Biochemist: The surface this minibinder covers is mostly helices and adjoining loops, on a thiamine pyrophosphate enzyme TPP-binding domain-containing protein from the Asgard group.

The target sequence is: MAKYIREDRQPWIYCSGCSVGVVTGMIARAIDNLKIDFHKTVVVSGIGCTGRTSGYFKTGTYHTTHGRAIAFAEGVKIANPELEVIVVSGDGDIAAIGGNHLIHAARRNIDMTVVCINNFNYGMTGGQFGPTTEHGRYSQTSPRPIGVIEHPFNLVKLAASSGATFVARWTAVQARRATKSIEKGIKKEGFSFVEIIGACPTEYGRMNRLGDGLAMHKHLLEVAEIQNGLPPHEAELDYEKRIVCGEFVDIVKPEYTNVLREMHQKLKG

The starting binder is: QYRIVLESVRLSRDGRRVLYDAAVYDEQGRFSALLRGAAPHVPNSPRRNVERALARARELVDLILGNN

The two are predicted to dock like this:
């Protein structure tokens, strides 16, 4: 633990009962299991409680402005391809404001692992609805009695359709499986997307009367259904009834920085 | 079995809950999670409040990390 986590950053800033600390543990475990040189690892995050995750690592870390985590990570990877680059941020940062960066980084197949903590809203901004907030759910910006009138992204489908070469979804109560998928993403020579469905008791849970953190995590356990290898367009997400979990894409395509290096070598000789 | 280290136990502003911060380690001493949570406050019983915080942290650990 002390090898990868900044203990001088206490007290912990996570909300009571939320899943962010579990995801922090998943990433730390993945790095340790792979025996990656933490001096060659960069953890990038954006804004929000999930965006502060990078500040807890002893690795190279960057906090970016809203929507810029993937774009910044691309620049880091291009400048130094031997770095292991991990992005950890919330669905709003990655898929709303940063959605164009997600789509194009996936299309480039640039080598990085994006761990998206999907807790169905922008937690640190007062509980605004986000790109994954379900139709009819409540938020501060879509309050009772109407709720959200939009329809949510399915981020597994979006990442897969954009060309990501590894795509998985897990919940926070499937920590070991999620850790394994993060390990596979880091080892993948390409763009990897791992969605972790988490709890946000202080905002989303409160606004929708879903109980405390313990109750919300019990719910995740009840509705999670593992279907590894399912086609990504069938990986449905219904928070109330059924969360399809698994590894849905694991394919090989030329990786952006490898192709660039090969082209530079051909031009020299 | 995971090992839980309570890093703080404190009273909420309204006095109704005991708030805890916990670091969680696996059997090999490796870091597994950072948890924050709460338990109902027992007045005038500091030892009981620590015991309740630990019990609640254990319950959350078993739920989150015990079902893989």
């Amino acid at each position: 633990m002390a090898k990868y986590i900044r203990e001088d950053r206490q007290p912990w800033i996570y909300c009571s009962g939320c899943s962010v600390g579990v995801v922090t543990g998943m990433i730390a475990r993945a790095i340790d299991n792979l025996k990656i040189d933490f001096h060659k690892t960069v953890v990038v995050s954006g804004i929000g409680c999930t965006g502060r995750t990078s500040g807890y690592f002893k690795t190279g870390t960057y906090h970016t402005t809203h929507g810029r985590a993937i774009a910044f990570a691309e620049g880091v990877k291009i400048a130094n391809p031997e770095l292991e680059v991990i992005v950890v941020s919330g669905d709003g940062d990655i898929a709303a404001i940063g959605g164009n960066h997600l789509i194009h980084a996936a299309r480039r197949n640039i080598d990085m692992t994006v761990v998206c903590i999907n807790n169905f809203n922008y937690g640190m901004t007062g509980g605004q609805f986000g790109p994954t907030t379900e139709h009819g759910r409540y938020s501060q910006t879509s309050p009772r009695p109407i709720g959200v009138i939009e329809h949510p992204f399915n981020l597994v489908k979006l990442a897969a359709s954009s060309g990501a070469t590894f795509v998985a979804r897990w919940t926070a109560v499937q920590a070991r499986r999620a850790t394994k998928s993060i390990e596979k993403g880091i080892k993948k020579e390409g763009f990897s997307f791992v969605e972790i469905i988490g709890a946000c008791p202080t905002e989303y849970g409160r606004m929708n009367r879903l109980g405390d953190g313990l109750a919300m995590h019990k719910h995740l356990l009840e509705v999670a259904e593992i279907q590894n290898g399912l086609p990504p367009h069938e990986a449905e997400l219904d928070y109330e009834k059924r969360i399809v979990c698994g590894e849905f894409v694991d394919i090989v395509k030329p990786e952006y920085t490898n192709v660039l290096r090969e082209m530079h070598q051909k031009l020299k000789g | 079995q995971y090992r839980i280290v309570l890093e703080s136990v404190r009273l909420s502003r309204d006095g109704r809950r005991v708030l805890y911060d916990a670091a969680v380690y696996d059997e090999q001493g490796r870091f597994s999670a950072l948890l924050r949570g709460a338990a109902p406050h027992v007045p005038n019983s500091p030892r009981r409040n620590v015991e309740r915080a630990l019990a609640r942290a254990r319950e959350l650990v078993d739920l989150i990390l015990g079902n893989n």

Structural biologist: The binder's third strand pairs with target backbone at Gly17 and Gly21, a binder loop meets target Arg29, and its helix lies against target Val22, Leu214 and His217. All structures and outcomes here are computed, not measured.

Biochemist: How does p.Ala33Val with p.Ala38Thr look for binding?

Structural biologist: On the third strand, Ala33 grazes target Gly21, Val22 and Gly25, and Ala38 grazes target Ser16. Predicted binding is about unchanged, so the start remains our template, the best design so far. Val33 rests against target Val22, apparently adding little.

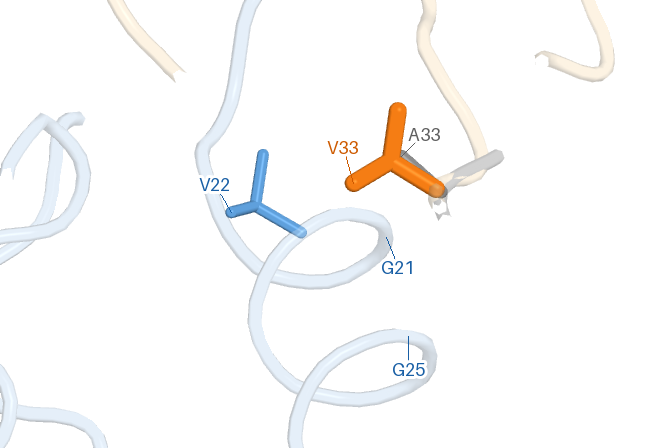
p.Ala33Val near target Gly21, Val22 and Gly25, with the old side chain gray, the new orange and target residues blue. Dashes in these pictures mark polar contacts in a single prediction; some don't hold up in repeat predictions, and the text doesn't count them.

Biochemist: Is p.Ala23Thr with p.Arg56Glu a help, a hindrance or neither?

Structural biologist: Second-strand Ala23 has no steady contact, and helical Arg56 brushes target Asp212. A predicted help, and the new template. Thr23 and Glu56 only skim target Trp12 and Leu214 respectively, but binder Leu60 and Leu63 gain packing. The helix may settle better, though neither mutation can take sole credit.

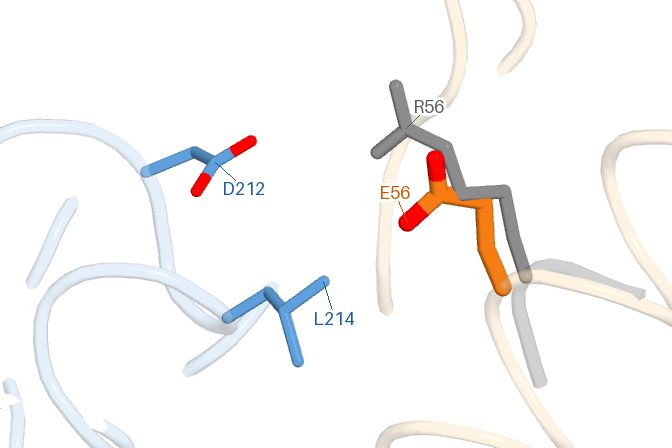
p.Arg56Glu near target Asp212 and Leu214.

Biochemist: Is p.Glu7Ile with p.Leu19Glu predicted to improve on that?

Structural biologist: First-strand Glu7 grazes target Ile5, Gln10 and Trp12; second-strand Leu19 has no lasting contact. No, roughly equal. Ile7 meets target Gln10 and Glu19 stays unengaged, suggesting both positions are peripheral.

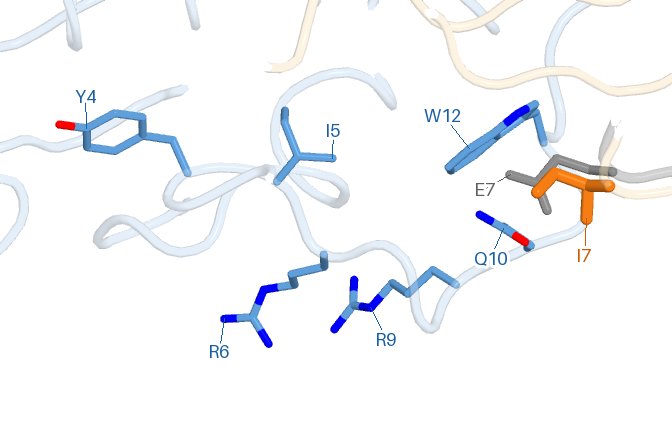
p.Glu7Ile near target Ile5, Gln10 and Trp12.

Biochemist: What is the expected outcome of p.Asp26Leu with p.Leu63Pro?

Structural biologist: Loop residue Asp26 forms a salt bridge with target Arg29, while helical Leu63 lies against target Val173, His217, Lys218 and Leu221. Greatly diminished binding is expected, and no reliable bound arrangement emerges. Proline probably disrupts the helix, and leucine cannot keep the salt bridge; either could be responsible.

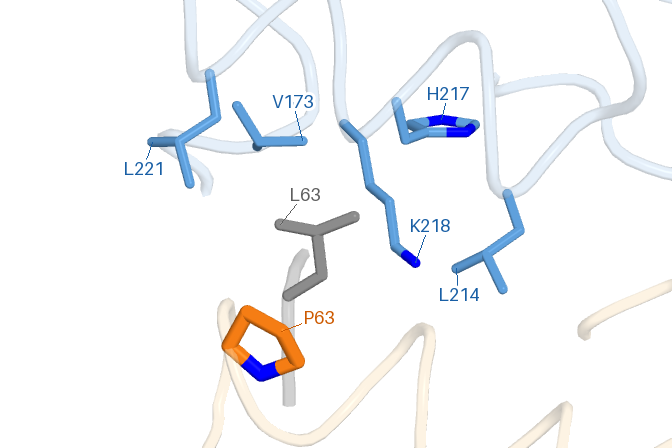
p.Leu63Pro laid onto the template's pose, near target Val173, His217, Lys218 and Leu221.

Biochemist: How does p.Glu7Asp look?

Structural biologist: Glu7 still skims target Ile5, Gln10 and Trp12. Unremarkable, with predicted binding about the same. The shorter aspartate loses those light contacts, so they seem dispensable.

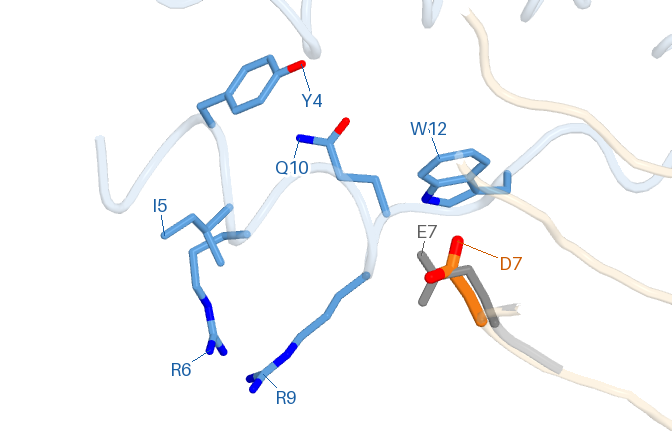
p.Glu7Asp near target Ile5, Gln10 and Trp12.

Biochemist: Your verdict on p.Val50Leu: help or hindrance?

Structural biologist: Val50 sits in the helix without a steady target partner. Neither, by prediction. Leucine finds no partner either, so its extra bulk presumably goes unused.

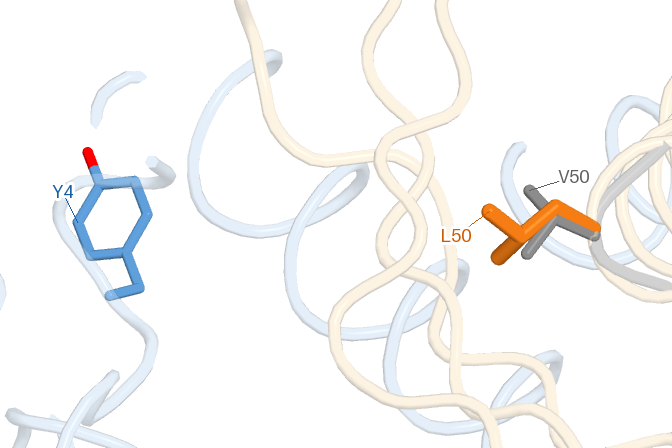
p.Val50Leu shown with target Tyr4.

Biochemist: Would p.Ile64Met with p.Leu65Tyr beat the template?

Structural biologist: Near the helix's end, Ile64 touches target Val22 and His217, and Leu65's backbone hydrogen-bonds to target Arg176. Yes, a predicted improvement, and both carry forward. Those contacts persist, Met64 adds a backbone hydrogen bond with target Ala175, and Tyr65 covers target Val22 and Ala175. A flexible chain and a ring plausibly fill this nonpolar patch better, though their contributions are not separated.

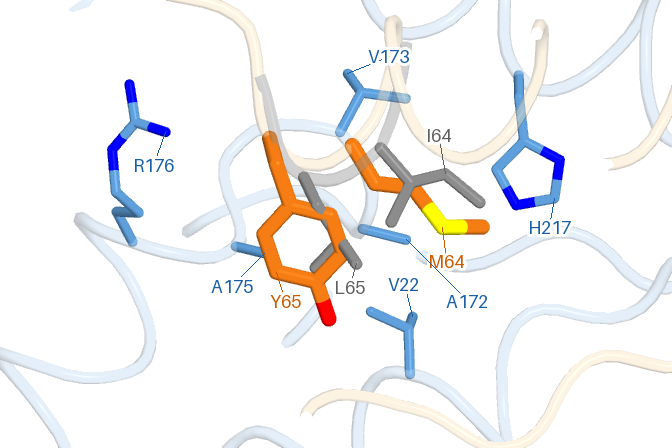
p.Ile64Met and p.Leu65Tyr near target Val22, Ala175, Arg176 and His217.

Biochemist: What should we expect from p.Asp21Ile with p.Ser32Tyr?

Structural biologist: Second-strand Asp21 leans on target Trp12, and third-strand Ser32 hydrogen-bonds to target Arg29. Diminished binding is predicted. Ile21 meets target Pro11, while Tyr32 lies against target Arg29 and hydrogen-bonds to target Arg176. Binder Arg30 and Phe31 lose some contacts, so the ring may displace that loop, but Ile21 could also contribute.

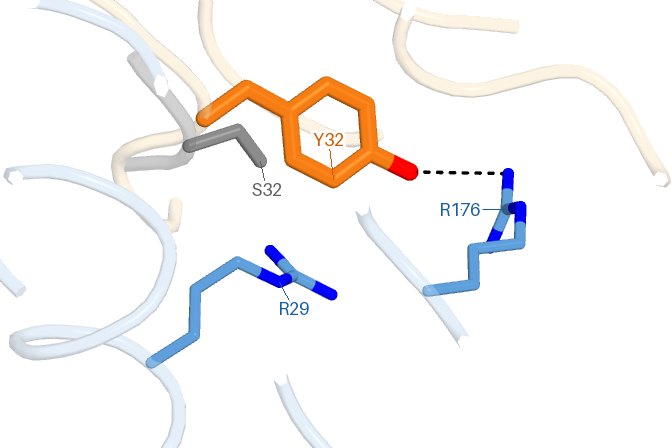
p.Ser32Tyr near target Arg29 and Arg176.

Biochemist: How does p.Arg30Tyr with p.Ala38Tyr look?

Structural biologist: Loop residue Arg30 bonds with target Asp32 and Asn33 and contacts the like-charged target Arg29; Ala38 grazes target Ser16. Predicted binding hardly moves. Tyr30 keeps only packing against target Arg29, and Tyr38 reaches target Ser16 and Asp212. New packing and less repulsion may offset the lost polar bonds.

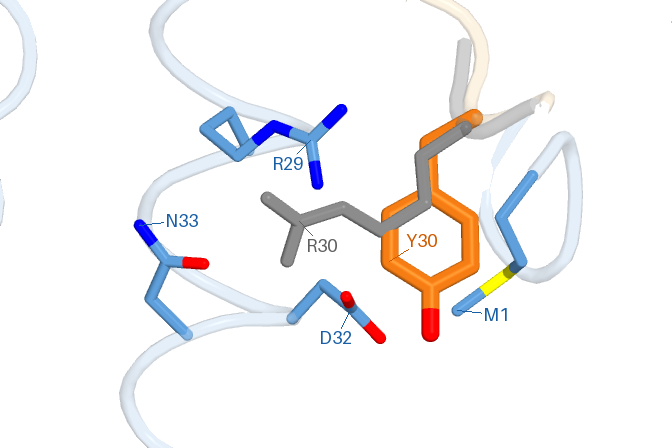
p.Arg30Tyr near target Arg29, Asp32 and Asn33.

Biochemist: Does p.Glu59Arg help or hinder?

Structural biologist: Helical Glu59 touches target Leu214 and forms a salt bridge with target Lys218. Neither, really, in the predictions. Arginine keeps the packing and loses the bridge, which suggests that charge pair matters little.

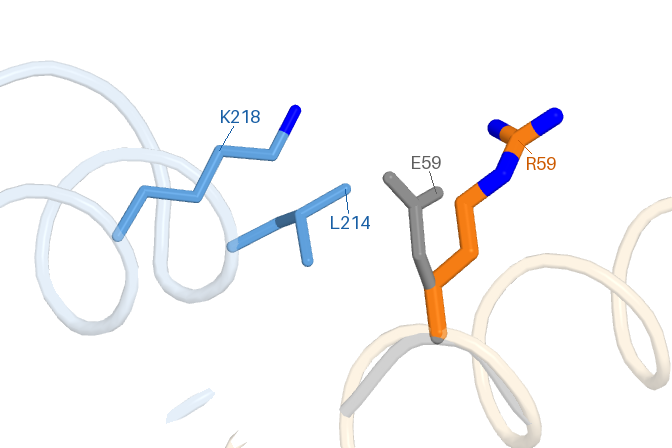
p.Glu59Arg near target Leu214 and Lys218.

Biochemist: Is p.Leu60Ile a predicted improvement?

Structural biologist: Helical Leu60 rests on target Leu214 and His217. No, roughly equal. Isoleucine retains only the Leu214 contact, and binder Tyr65 slips off target Val22. A similarly sized hydrophobic residue seems adequate here.

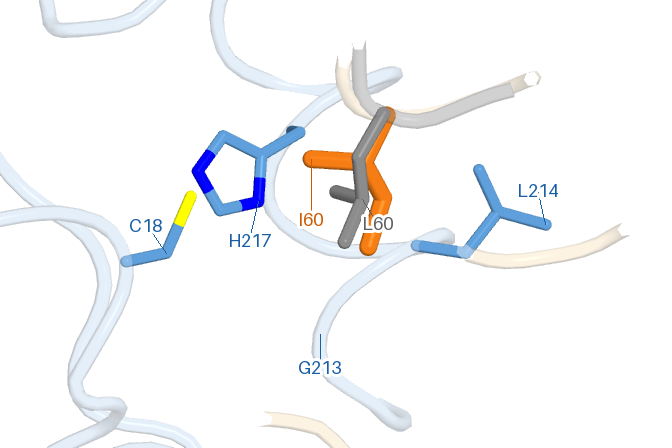
p.Leu60Ile near target Leu214 and His217.

Biochemist: What is expected of p.Phe31Leu with p.Arg36Tyr?

Structural biologist: Loop residue Phe31 covers target Ile5, Gly25 and Ala28. Third-strand Arg36 lies along target Trp12 and Tyr14, hydrogen-bonding to their backbones. Weaker binding is expected. Leu31 loses target Gly25 and Ala28, while Tyr36 gives up those hydrogen bonds and lies along target Ile13 through Ser16. Leucine may cover that flat helical patch less well than a ring, but this design cannot apportion the loss.

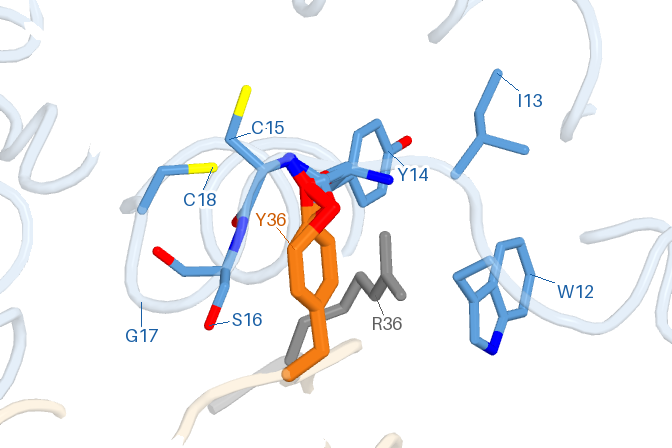
p.Arg36Tyr beside target residues Trp12 through Cys18.

Biochemist: How does p.Leu63Val with p.Tyr65Gln look?

Structural biologist: In the helix, Leu63 touches target His217 and Lys218, and Tyr65 covers target Val22 and Ala175. Very poor; predicted binding deteriorates sharply. Val63 keeps its partners and adds target Val173 and Leu221, whereas Gln65 only skims the surface. That points toward the lost ring, although valine also suits helices less well than leucine.

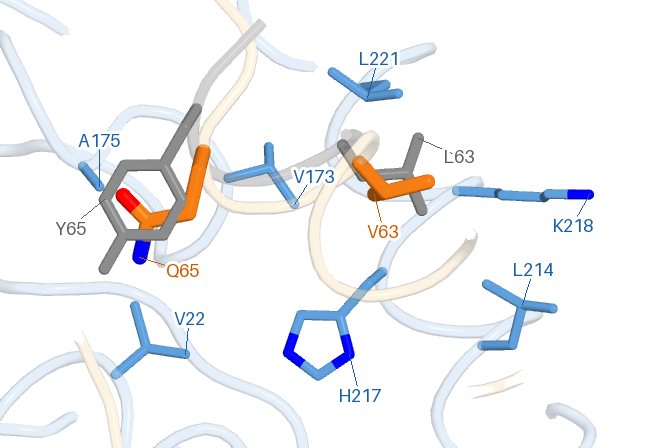
p.Leu63Val and p.Tyr65Gln near target Val22, Ala175, His217 and Lys218.

Biochemist: And p.Arg36Trp: help, hindrance or neither?

Structural biologist: Besides engaging target Trp12 and Tyr14, Arg36 pairs its backbone with target Gly17. Neither, as modelled. Tryptophan keeps that pairing and settles against target Cys18, Val20 and Gly21, perhaps compensating for arginine's lost contacts.

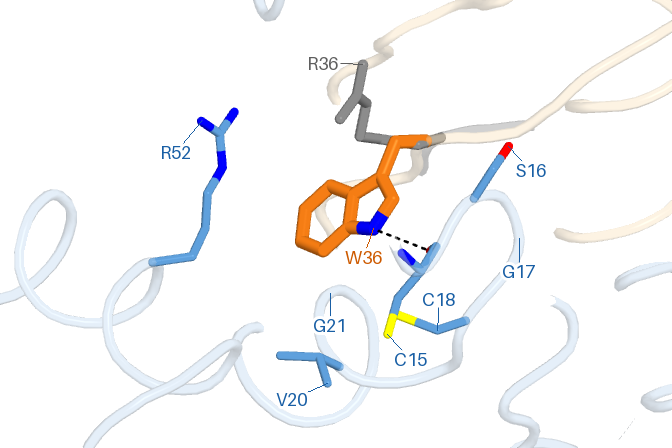
p.Arg36Trp near target Gly17, Cys18, Val20 and Gly21.

Biochemist: Is p.Arg36Leu with p.Gly37Ser predicted to beat the template?

Structural biologist: Arg36 has those same partners, and neighbouring Gly37's backbone hydrogen-bonds to target Ser16. No, about level. Leu36 touches only target Trp12, Ser37 has no steady contact, and binder Asn68 gains a hydrogen bond to target Gln174. The contacts do not readily explain why the losses cost so little.

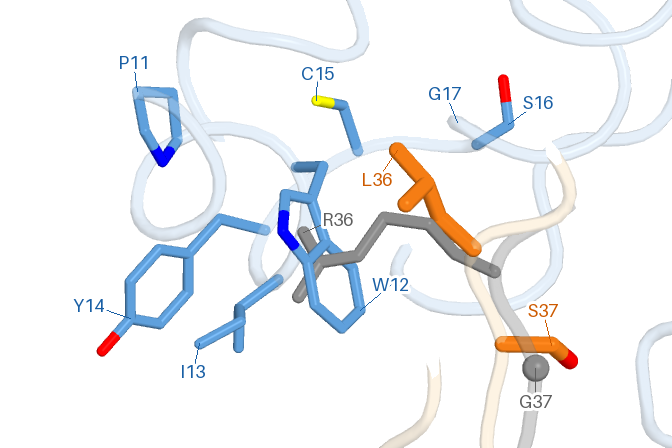
p.Arg36Leu and p.Gly37Ser near target Trp12, Tyr14, Ser16 and Gly17.

Biochemist: What is the expected outcome of p.Tyr65Phe?

Structural biologist: Tyr65 sits on target Val22 and Ala175, its backbone bonded to target Arg176. Improved binding is expected, making this the template. Phenylalanine keeps the same contacts, so they do not explain the gain. Possibly the hydroxyl is costly to strip of water beside a nonpolar patch.

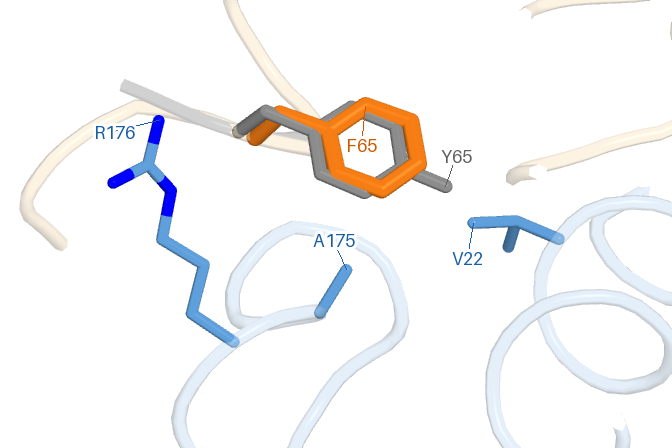
p.Tyr65Phe near target Val22, Ala175 and Arg176.

Biochemist: Which design ranks highest overall?

Structural biologist: The one carrying p.Ala23Thr, p.Arg56Glu, p.Ile64Met and p.Leu65Phe, with predicted binding far better than the start.

Its sequence is: QYRIVLESVRLSRDGRRVLYDATVYDEQGRFSALLRGAAPHVPNSPRRNVERALAEARELVDLMFGNN

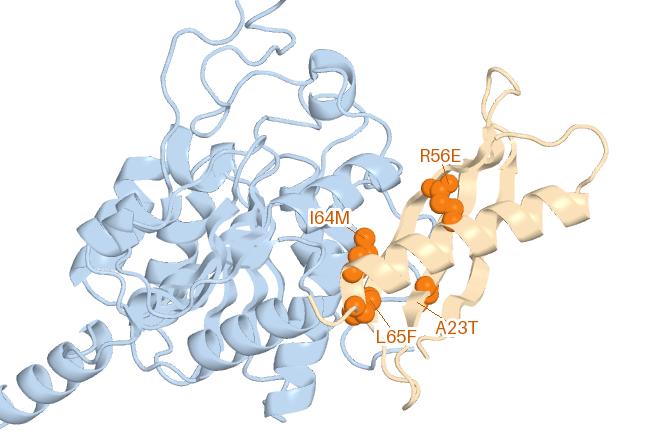
The final complex, with the target pale blue, the binder pale orange and side chains that differ from the start as orange spheres.

Biochemist: So what does this target want from a binder?

Structural biologist: The predictions favor a hydrophobic helix face, with Leu60, Leu63, Met64 and Phe65 covering target Val22, Ala175, Leu214 and His217. The clearest single preference is phenylalanine over tyrosine at binder position 65. The favored design also keeps Phe31 over target Gly25 and Ala28, Asp26 and Ser32 as polar partners for target Arg29, and strand pairing with target Gly17 and Gly21. Binder positions 7, 36, 50 and 59 allow some variety.

The predictions argue against proline or valine at binder position 63, glutamine at 65, leucine at 26 or 31, isoleucine at 21 and tyrosine at 32 or 36. Each comes from a paired mutation, so these are suspects rather than isolated causes.